# Nanobody Design Against Cytidine Deaminase

The target was cytidine deaminase, with the sequence: MAIDLIRSAIEASQNAYVPYSHFPIGAAVKAKDGQIYQGCNIENASFGLTNCGERTAIFKAISEGQRDLEEIAIYGETQEPISPCGACRQVMAEFFEPTAQVTLAAKDGRTAKMTVGDLLPYSFLDLK

The starting nanobody (both chains numbered sequentially): QVQLVESGGGLVRPGGSLRLSCAASGSIDDFGAMGWYRQAPGKQRELVARIFSFGVPLYADSVKGRFTISRDNAKNAVYLQMNSLKPEDTAVYYCNAYSLEIPGVEYWGQGTQVTVSS

In silico complex, binder last:
Amino acid sequence: MAIDLIRSAIEASQNAYVPYSHFPIGAAVKAKDGQIYQGCNIENASFGLTNCGERTAIFKAISEGQRDLEEIAIYGETQEPISPCGACRQVMAEFFEPTAQVTLAAKDGRTAKMTVGDLLPYSFLDLK
Amino acid sequence: QVQLVESGGGLVRPGGSLRLSCAASGSIDDFGAMGWYRQAPGKQRELVARIFSFGVPLYADSVKGRFTISRDNAKNAVYLQMNSLKPEDTAVYYCNAYSLEIPGVEYWGQGTQVTVSS
Repeated sequence: MAIDLIRSAIEASQNAYVPYSHFPIGAAVKAKDGQIYQGCNIENASFGLTNCGERTAIFKAISEGQRDLEEIAIYGETQEPISPCGACRQVMAEFFEPTAQVTLAAKDGRTAKMTVGDLLPYSFLDLK
Repeated sequence: QVQLVESGGGLVRPGGSLRLSCAASGSIDDFGAMGWYRQAPGKQRELVARIFSFGVPLYADSVKGRFTISRDNAKNAVYLQMNSLKPEDTAVYYCNAYSLEIPGVEYWGQGTQVTVSS
């Protein structure tokens, strides 16, 4: 259920290492077998080495042998839901079907639901 | 207009318990999240606990396992059960709520004092 995944993302955000931005982000990925993988943003003084919460969760799932990822929830300690950055969208497009559900949540309790395809659309090029 | 009214603060010995309550007046607004912040003298206000309308709680590390947040959506009320209280929990506790109806709008109570002392 989406609520269970949002709970996991909220839990993950509490482990964030964010001394530079001060914006904790947590993510939770659900695989087809029902396993849930958590990740949080892990910042670095060299900003190019910073790893976002979404990628942390996805890479954990992949490194543990998962290949079928169904759903991802992302929580930010922010006033409103924020969208994944471009790098995270590209990583999500690599490992999720375009129809896979993405849920964004923020501290005000608002959620936004979309698909991975909505975040990195490419269907227009398929009009051939 | 929405007003948040806290109650249940007071003086308690270390190891004791208190239950804070916060009720909202102004019946037409729904809240996506309600919670508690606290501020000790000379310190910045910090989140203690938040509970979302979908029922998921979030706690500061310093209170996990000791405090329990709950809400009654029908009453627009939020509660904080505080157990195993420590002197470090001494602060003014503020109720907070985020509007679902008006993005970016949040409401604050006036605060209730919690003092943990021998």

All structures and changes in binding described here were predicted by computation, and none was measured.

## The charged contacts of CDR2 and CDR3

Round 1 made the swaps R50E and I102E. The binder's R50, in CDR2, formed a salt bridge with target E77, hydrogen-bonded to Y75 and lay against K107, while I102 in CDR3 only grazed target R110. The pair was expected to reduce affinity sharply, and the starting design remained the incumbent, the design to beat. No reliable bound structure emerged. Placing a negative charge opposite E77 was the likely cause, although I102E may have contributed.

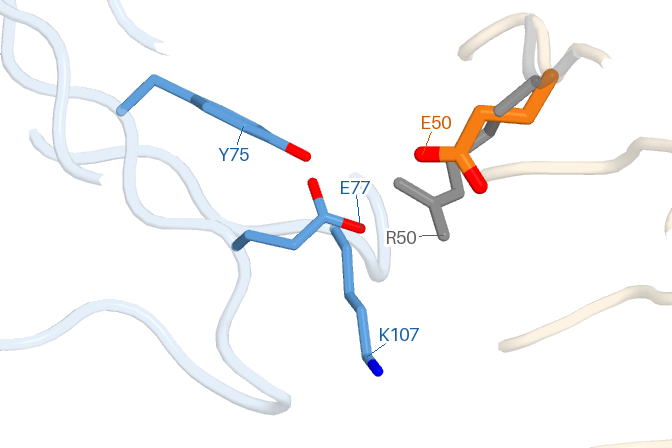
R50E overlaid on the incumbent's pose near target Y75, E77 and K107, with the old side chain gray, the new one orange and target residues blue. Only one of the repeated predictions is pictured each time, with dashes for its possible hydrogen bonds; a bond that most other predictions lack is treated as absent in the text.

Round 2 introduced Y98H and P103R in CDR3. Y98 rested on the target loop residues K107 and D108, and P103 on target R110. The variant was expected to be a stronger binder and became the incumbent. H98 kept the same partners, and R103 formed a salt bridge with target E80, though the binder's S99 lost its backbone hydrogen bond to R110. The new charge pair plausibly explained the gain, but neither swap was tested alone.

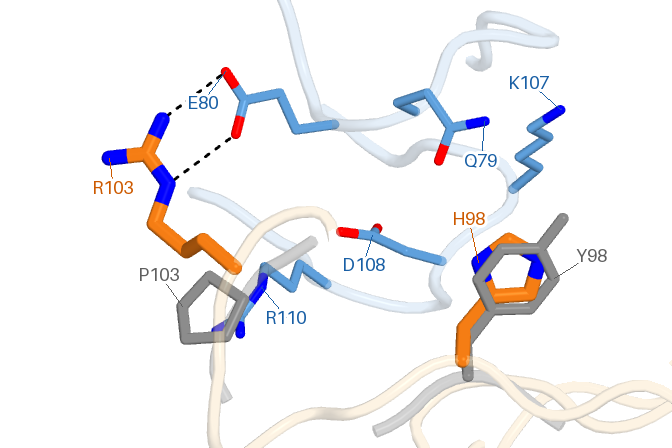
Y98H and P103R with target Q79, E80, K107, D108 and R110.

## CDR2 and the target's helical face

Round 3 combined G32I, F52P and F54L. G32, in CDR1, brushed target D108 and G109. In CDR2, F52 sat among target I10, Y75, K107 and G109, and F54 lay on the target's helical I3 and I6. A much weaker binder was expected, and the model could not place it with confidence. Proline would remove a well-surrounded ring and constrain the backbone, making F52P a reasonable suspect among the three.

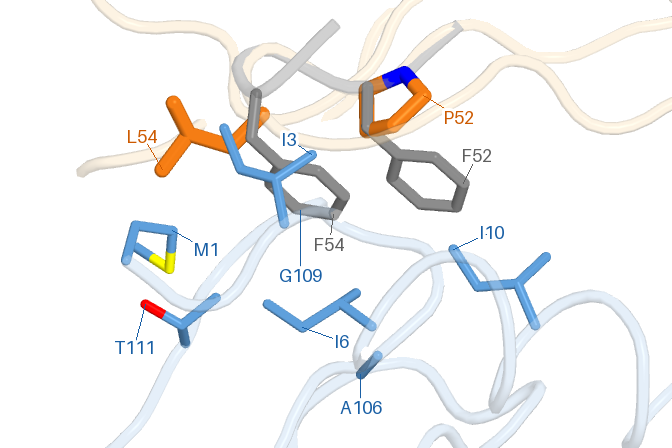
F54L and F52P overlaid on the incumbent's pose, with target M1, I3, I6, I10, A106, G109 and T111.

Round 4 tested S53E, at a CDR2 position with no persistent target contact. This swap was expected to reduce affinity greatly. E53 found no steady partner either. Elsewhere, the binder's A33 gained a backbone hydrogen bond with target D108, while its Y59 lost one to target Q14. These shifts did not readily explain so large an effect.

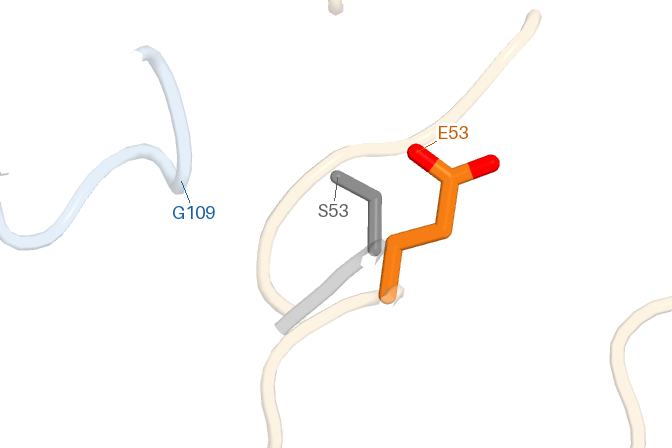
S53E beside target G109.

Round 5 paired F54M with L100A. F54 covered target I3 and I6, and L100 in CDR3 both leaned on target R110 and hydrogen-bonded to it through the backbone. The result was expected to be a far weaker binder. M54 gave up the isoleucines for a backbone hydrogen bond to target R7, and A100 kept only its backbone bond. Both positions had lost nonpolar packing, which the hydrogen bonds apparently could not replace.

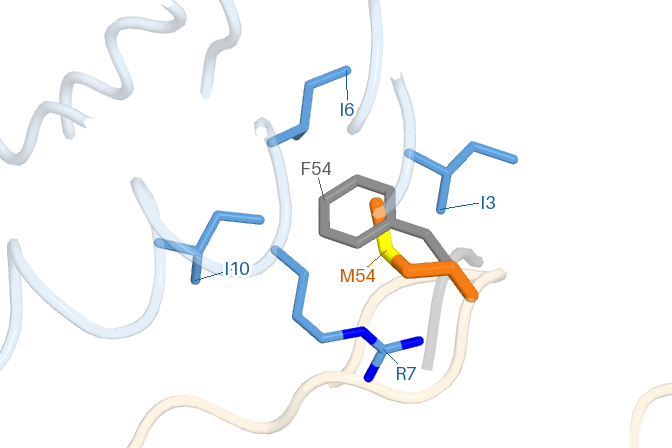
F54M with the old binder overlaid on the new pose, showing target I3, I6, R7 and I10.

Round 6 brought in A33K and L58K. A33 in CDR1 touched target D108, and L58 in CDR2 lay against target I10 and Y75. Together the swaps were expected to reduce affinity severely, and no dependable pose was found. K33 might have paired with D108, but could also have been too long for the space, while K58 probably put a charge against a nonpolar patch.

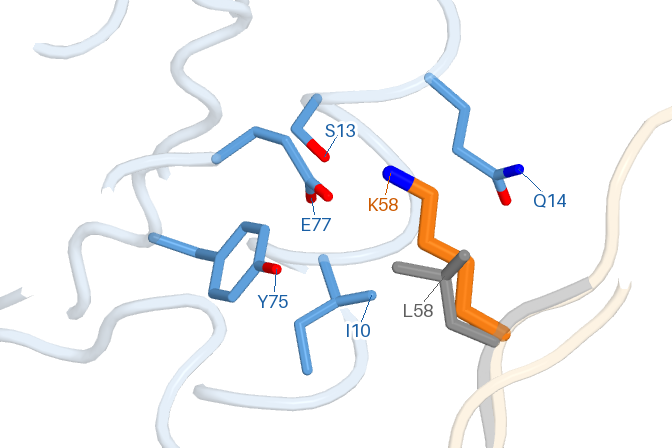
L58K overlaid on the incumbent's pose, with target I10, S13, Q14, Y75 and E77.

## The loops around target G109 and R110

Round 7 made the swaps G32Q, F54D and L100F. G32 lightly touched target D108 and G109, F54 contacted target I3 and I6, and L100 packed against target R110 and bonded to it through the backbone. This variant was expected to be a much weaker binder. Its placement was uncertain, leaving no new contacts to interpret. Aspartate was chemically a poor match for the isoleucines, though either of the other swaps could have added crowding.

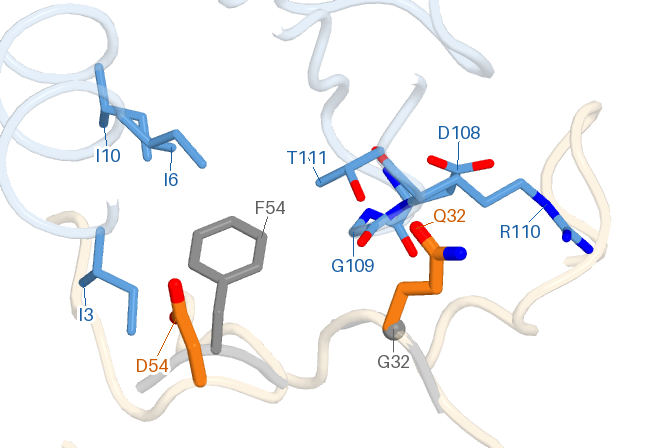
F54D and G32Q overlaid on the incumbent's pose, with target I3, I6, I10, D108, G109, R110 and T111.

Round 8 tried G32L, S99V and I102S. All three original residues made only glancing contact, G32 with target D108 and G109, and S99 and I102 with target R110. The set was expected to reduce affinity by a wide margin. The nanobody adopted a different pose, in which L32 lay on target I3 and I6, V99 had no stable partner and S102 grazed target K113. The new hydrophobic contact seemingly did not compensate for leaving the original arrangement.

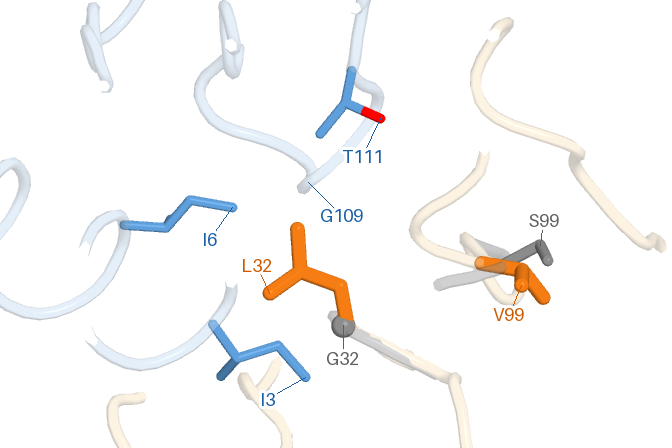
G32L and S99V with the old binder overlaid on the new pose, showing target I3, I6, G109 and T111.

Round 9 changed CDR3 with L100R and R103A. L100 had supplied packing and a backbone hydrogen bond to target R110, and R103 the salt bridge with target E80. A weaker binder was expected. R100 only skimmed target G109 and R110, and A103 only skimmed E80 and R110. The binder's E106 gained a hydrogen bond to target Q79, but this apparently did not offset the lost interactions.

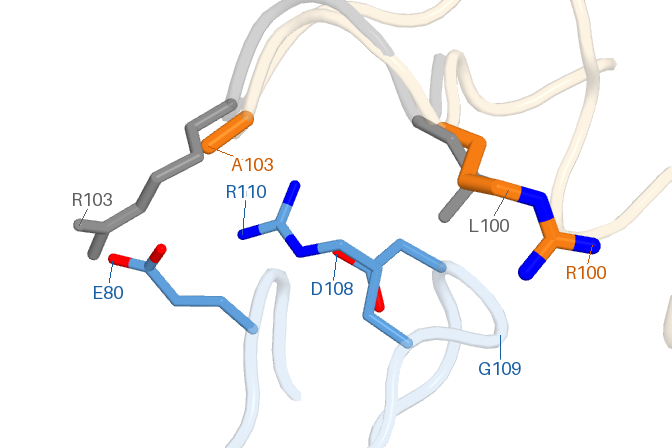
R103A and L100R with target E80, D108, G109 and R110.

Round 10 tested F54Y alone, altering the ring that lay on target I3 and I6. The swap was expected to enhance affinity, and the variant became the incumbent. Y54 retained both isoleucines and also reached target M1 and G109, and the bond between binder E106 and target Q79 appeared here too. Tyrosine probably helped by preserving the aromatic face while extending its reach.

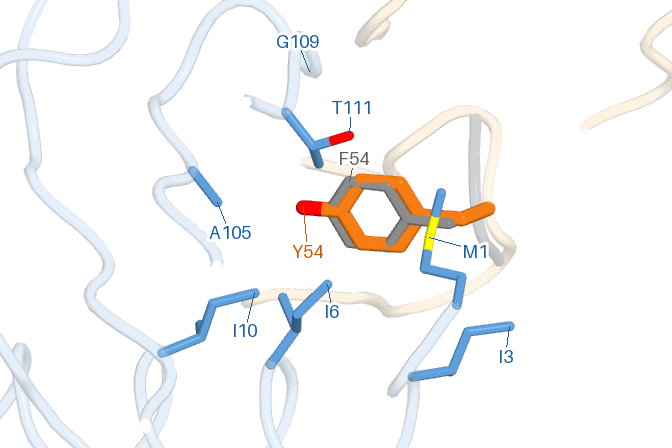
F54Y with target M1, I3, I6, I10, A105, G109 and T111.

Round 11 applied G32K to the glycine that skirted target D108 and G109. It was expected to reduce affinity. K32 formed no salt bridge with D108 and instead settled against G109, which the binder's Y54 no longer touched. The added side chain may have competed with the tyrosine for space.

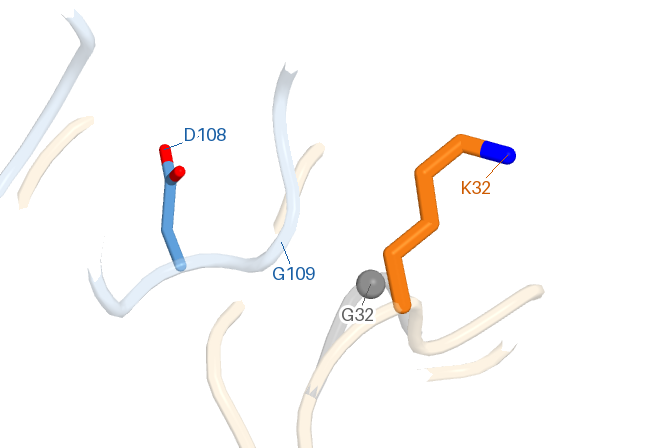
G32K beside target D108 and G109.

## The surface around target I10 and Y75

Round 12 made the single swap F52L, at the ring lodged among target I10, Y75, K107 and G109. The variant was expected to be a far weaker binder, and it yielded no trustworthy complex. Since leucine is also hydrophobic, the site probably required the size and flat shape of phenylalanine as well as its nonpolar character.

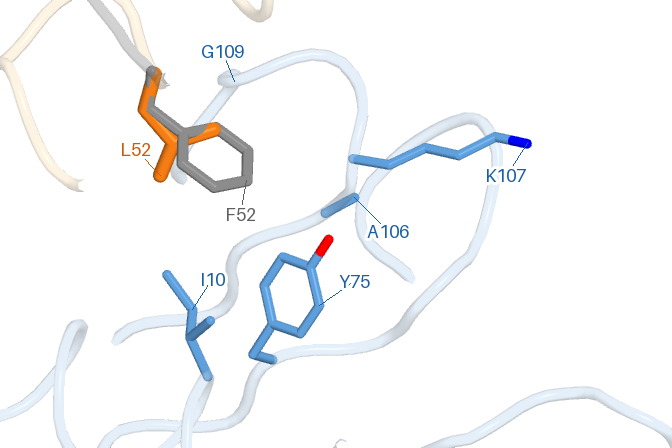
F52L overlaid on the incumbent's pose, with target I10, Y75, A106, K107 and G109.

Round 13 combined R50H and R103E. R50 engaged target Y75, E77 and K107, while R103 paired with target E80 and lay against the like-charged R110. The swaps were expected to reduce affinity drastically, and the binding mode was left unresolved. Histidine is shorter than arginine and mostly neutral, and E103 would face another carboxylate, so both salt bridges were probably lost.

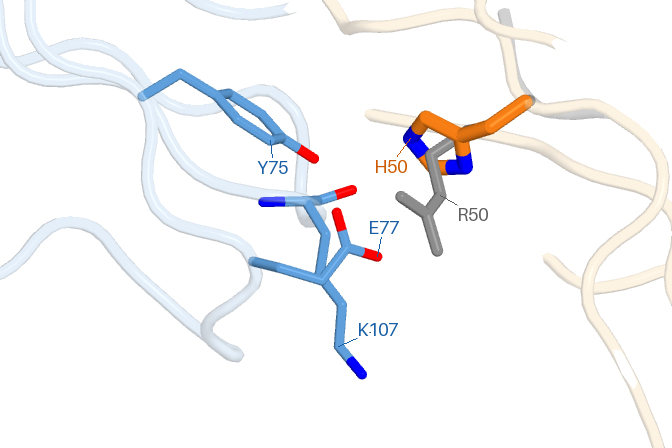
R50H overlaid on the incumbent's pose, with target Y75, E77 and K107.

Round 14 examined L58E, where the leucine now contacted target I10, Q14 and Y75. A much weaker binder was expected, with no convincing docked structure. Burying a carboxylate against I10 and Y75 would be costly. Together with the lysine of round 6, this suggested that the position disfavored charge of either sign.

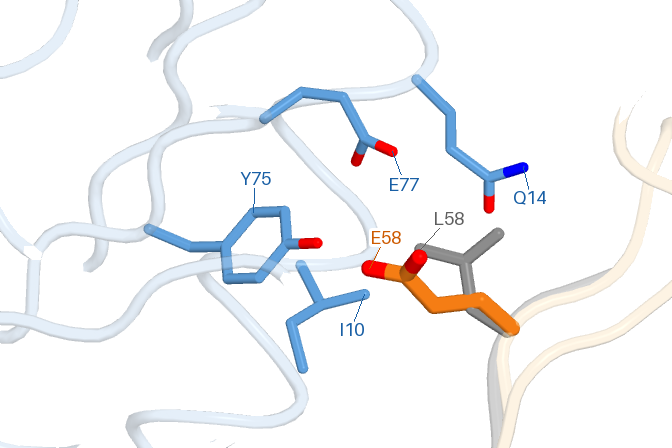
L58E overlaid on the incumbent's pose, with target I10, Q14, Y75 and E77.

Round 15 joined F52W to R103G. F52 fitted among target I10, Y75, K107 and G109, and R103 bridged to target E80 while touching R110. The combination was expected to reduce affinity heavily, and no pose could be assigned reliably. Tryptophan may have overfilled the site, but glycine also removed the side chain that reached E80, so the causes could not be separated.

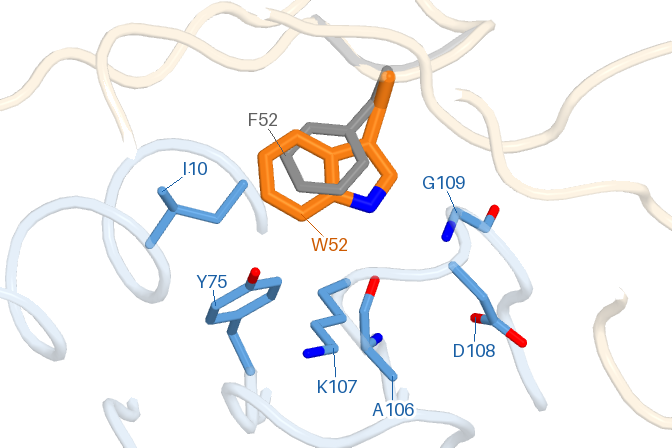
F52W overlaid on the incumbent's pose, with target I10, Y75, A106, K107, D108 and G109.

Round 16 introduced S53N, L58M and Y59H in CDR2. S53 had no lasting target contact, L58 touched target I10, Q14 and Y75, and Y59 made a backbone hydrogen bond to Q14. The variant was expected to be a stronger binder and took over as the incumbent. N53 brushed target G109, M58 kept I10 and Q14 but left Y75, and H59 preserved the backbone bond. Position 58 had stayed nonpolar, which probably made its swap tolerable, but the contacts did not reveal the source of the gain.

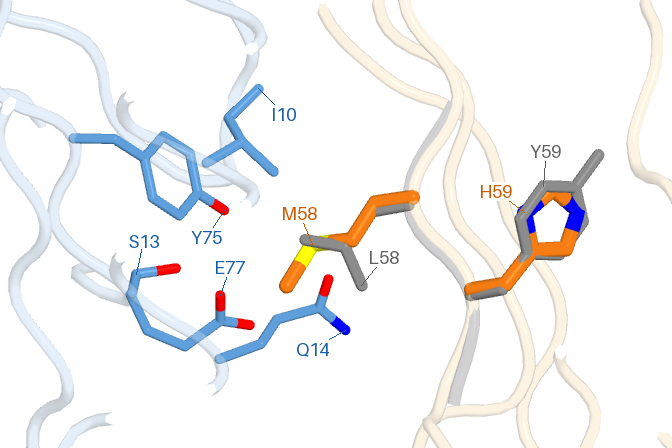
L58M and Y59H with target I10, S13, Q14, Y75 and E77.

## The contacts with target G109

Round 17 paired F52I with Y54F. F52 still contacted target I10, Y75, K107 and G109, and Y54 lay on target M1, I6 and G109. These swaps were expected to reduce affinity steeply, and the model gave no credible pose. Undoing the tyrosine of round 10 probably cost something. However, F54 had been compatible with a defined pose before, so the more likely disruption was isoleucine, which like leucine lacks a ring.

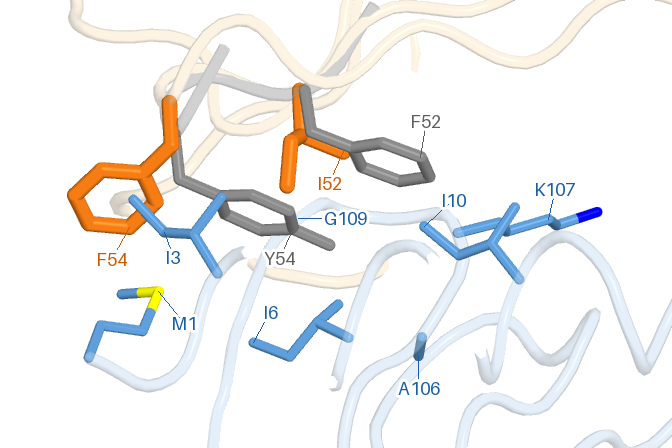
Y54F and F52I overlaid on the incumbent's pose, with target M1, I3, I6, I10, A106, K107 and G109.

Round 18 tested G32N, at the glycine in faint contact with target D108 and G109. This was expected to be a far weaker binder, and its position on the target remained uncertain. Every variant that replaced G32 had fared worse, suggesting that CDR1 needed either the room or the backbone freedom that glycine provides.

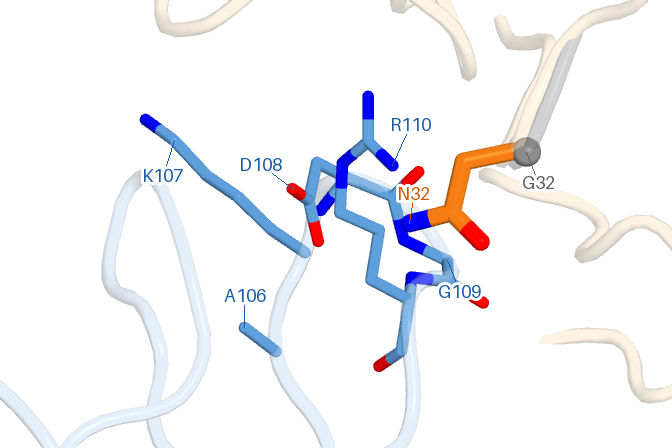
G32N overlaid on the incumbent's pose, with target A106, K107, D108, G109 and R110.

## The complete interface

The best design was the incumbent from round 16, carrying S53N, F54Y, L58M, Y59H, Y98H and P103R. It was expected to be a much stronger binder than the starting nanobody, and its interface was modelled with confidence.

Its sequence was: QVQLVESGGGLVRPGGSLRLSCAASGSIDDFGAMGWYRQAPGKQRELVARIFNYGVPMHADSVKGRFTISRDNAKNAVYLQMNSLKPEDTAVYYCNAHSLEIRGVEYWGQGTQVTVSS

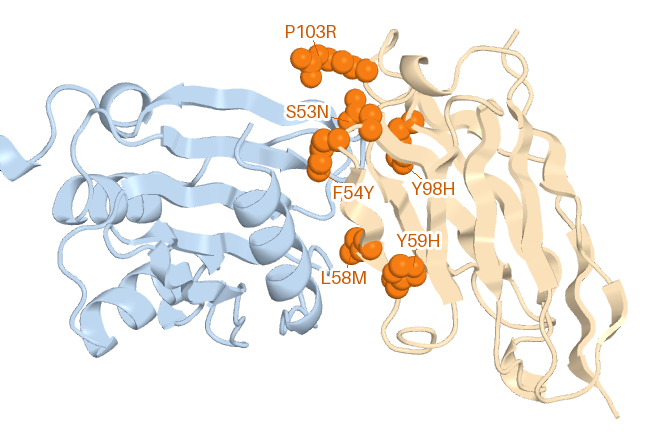
The whole final complex, with the target pale blue, the binder pale orange and the side chains that differ from the start as orange spheres.

The predictions favored a nonpolar CDR2 core over the target's helical face and the neighboring Y75 and G109. On the binder, this meant phenylalanine at 52, an aromatic ring at 54, preferably tyrosine, and methionine or leucine at 58. The binder's V56 also rested on target R7, and its H59 backbone and framework K64 hydrogen-bonded to target Q14.

Around that core, the favored designs placed arginines at binder positions 50 and 103, opposite target E77 and E80, although the evidence for both came from combined swaps. They also set H98 against target K107 and D108, L100 beside target R110, and E106 within hydrogen-bonding reach of target Q79.

The predictions argued against charge at 58, glutamate at 53, loss of the ring at 54, removal of either arginine, and each replacement tried for F52 or G32. Position 32 hardly touched the target, yet the predictions consistently favored leaving it as glycine.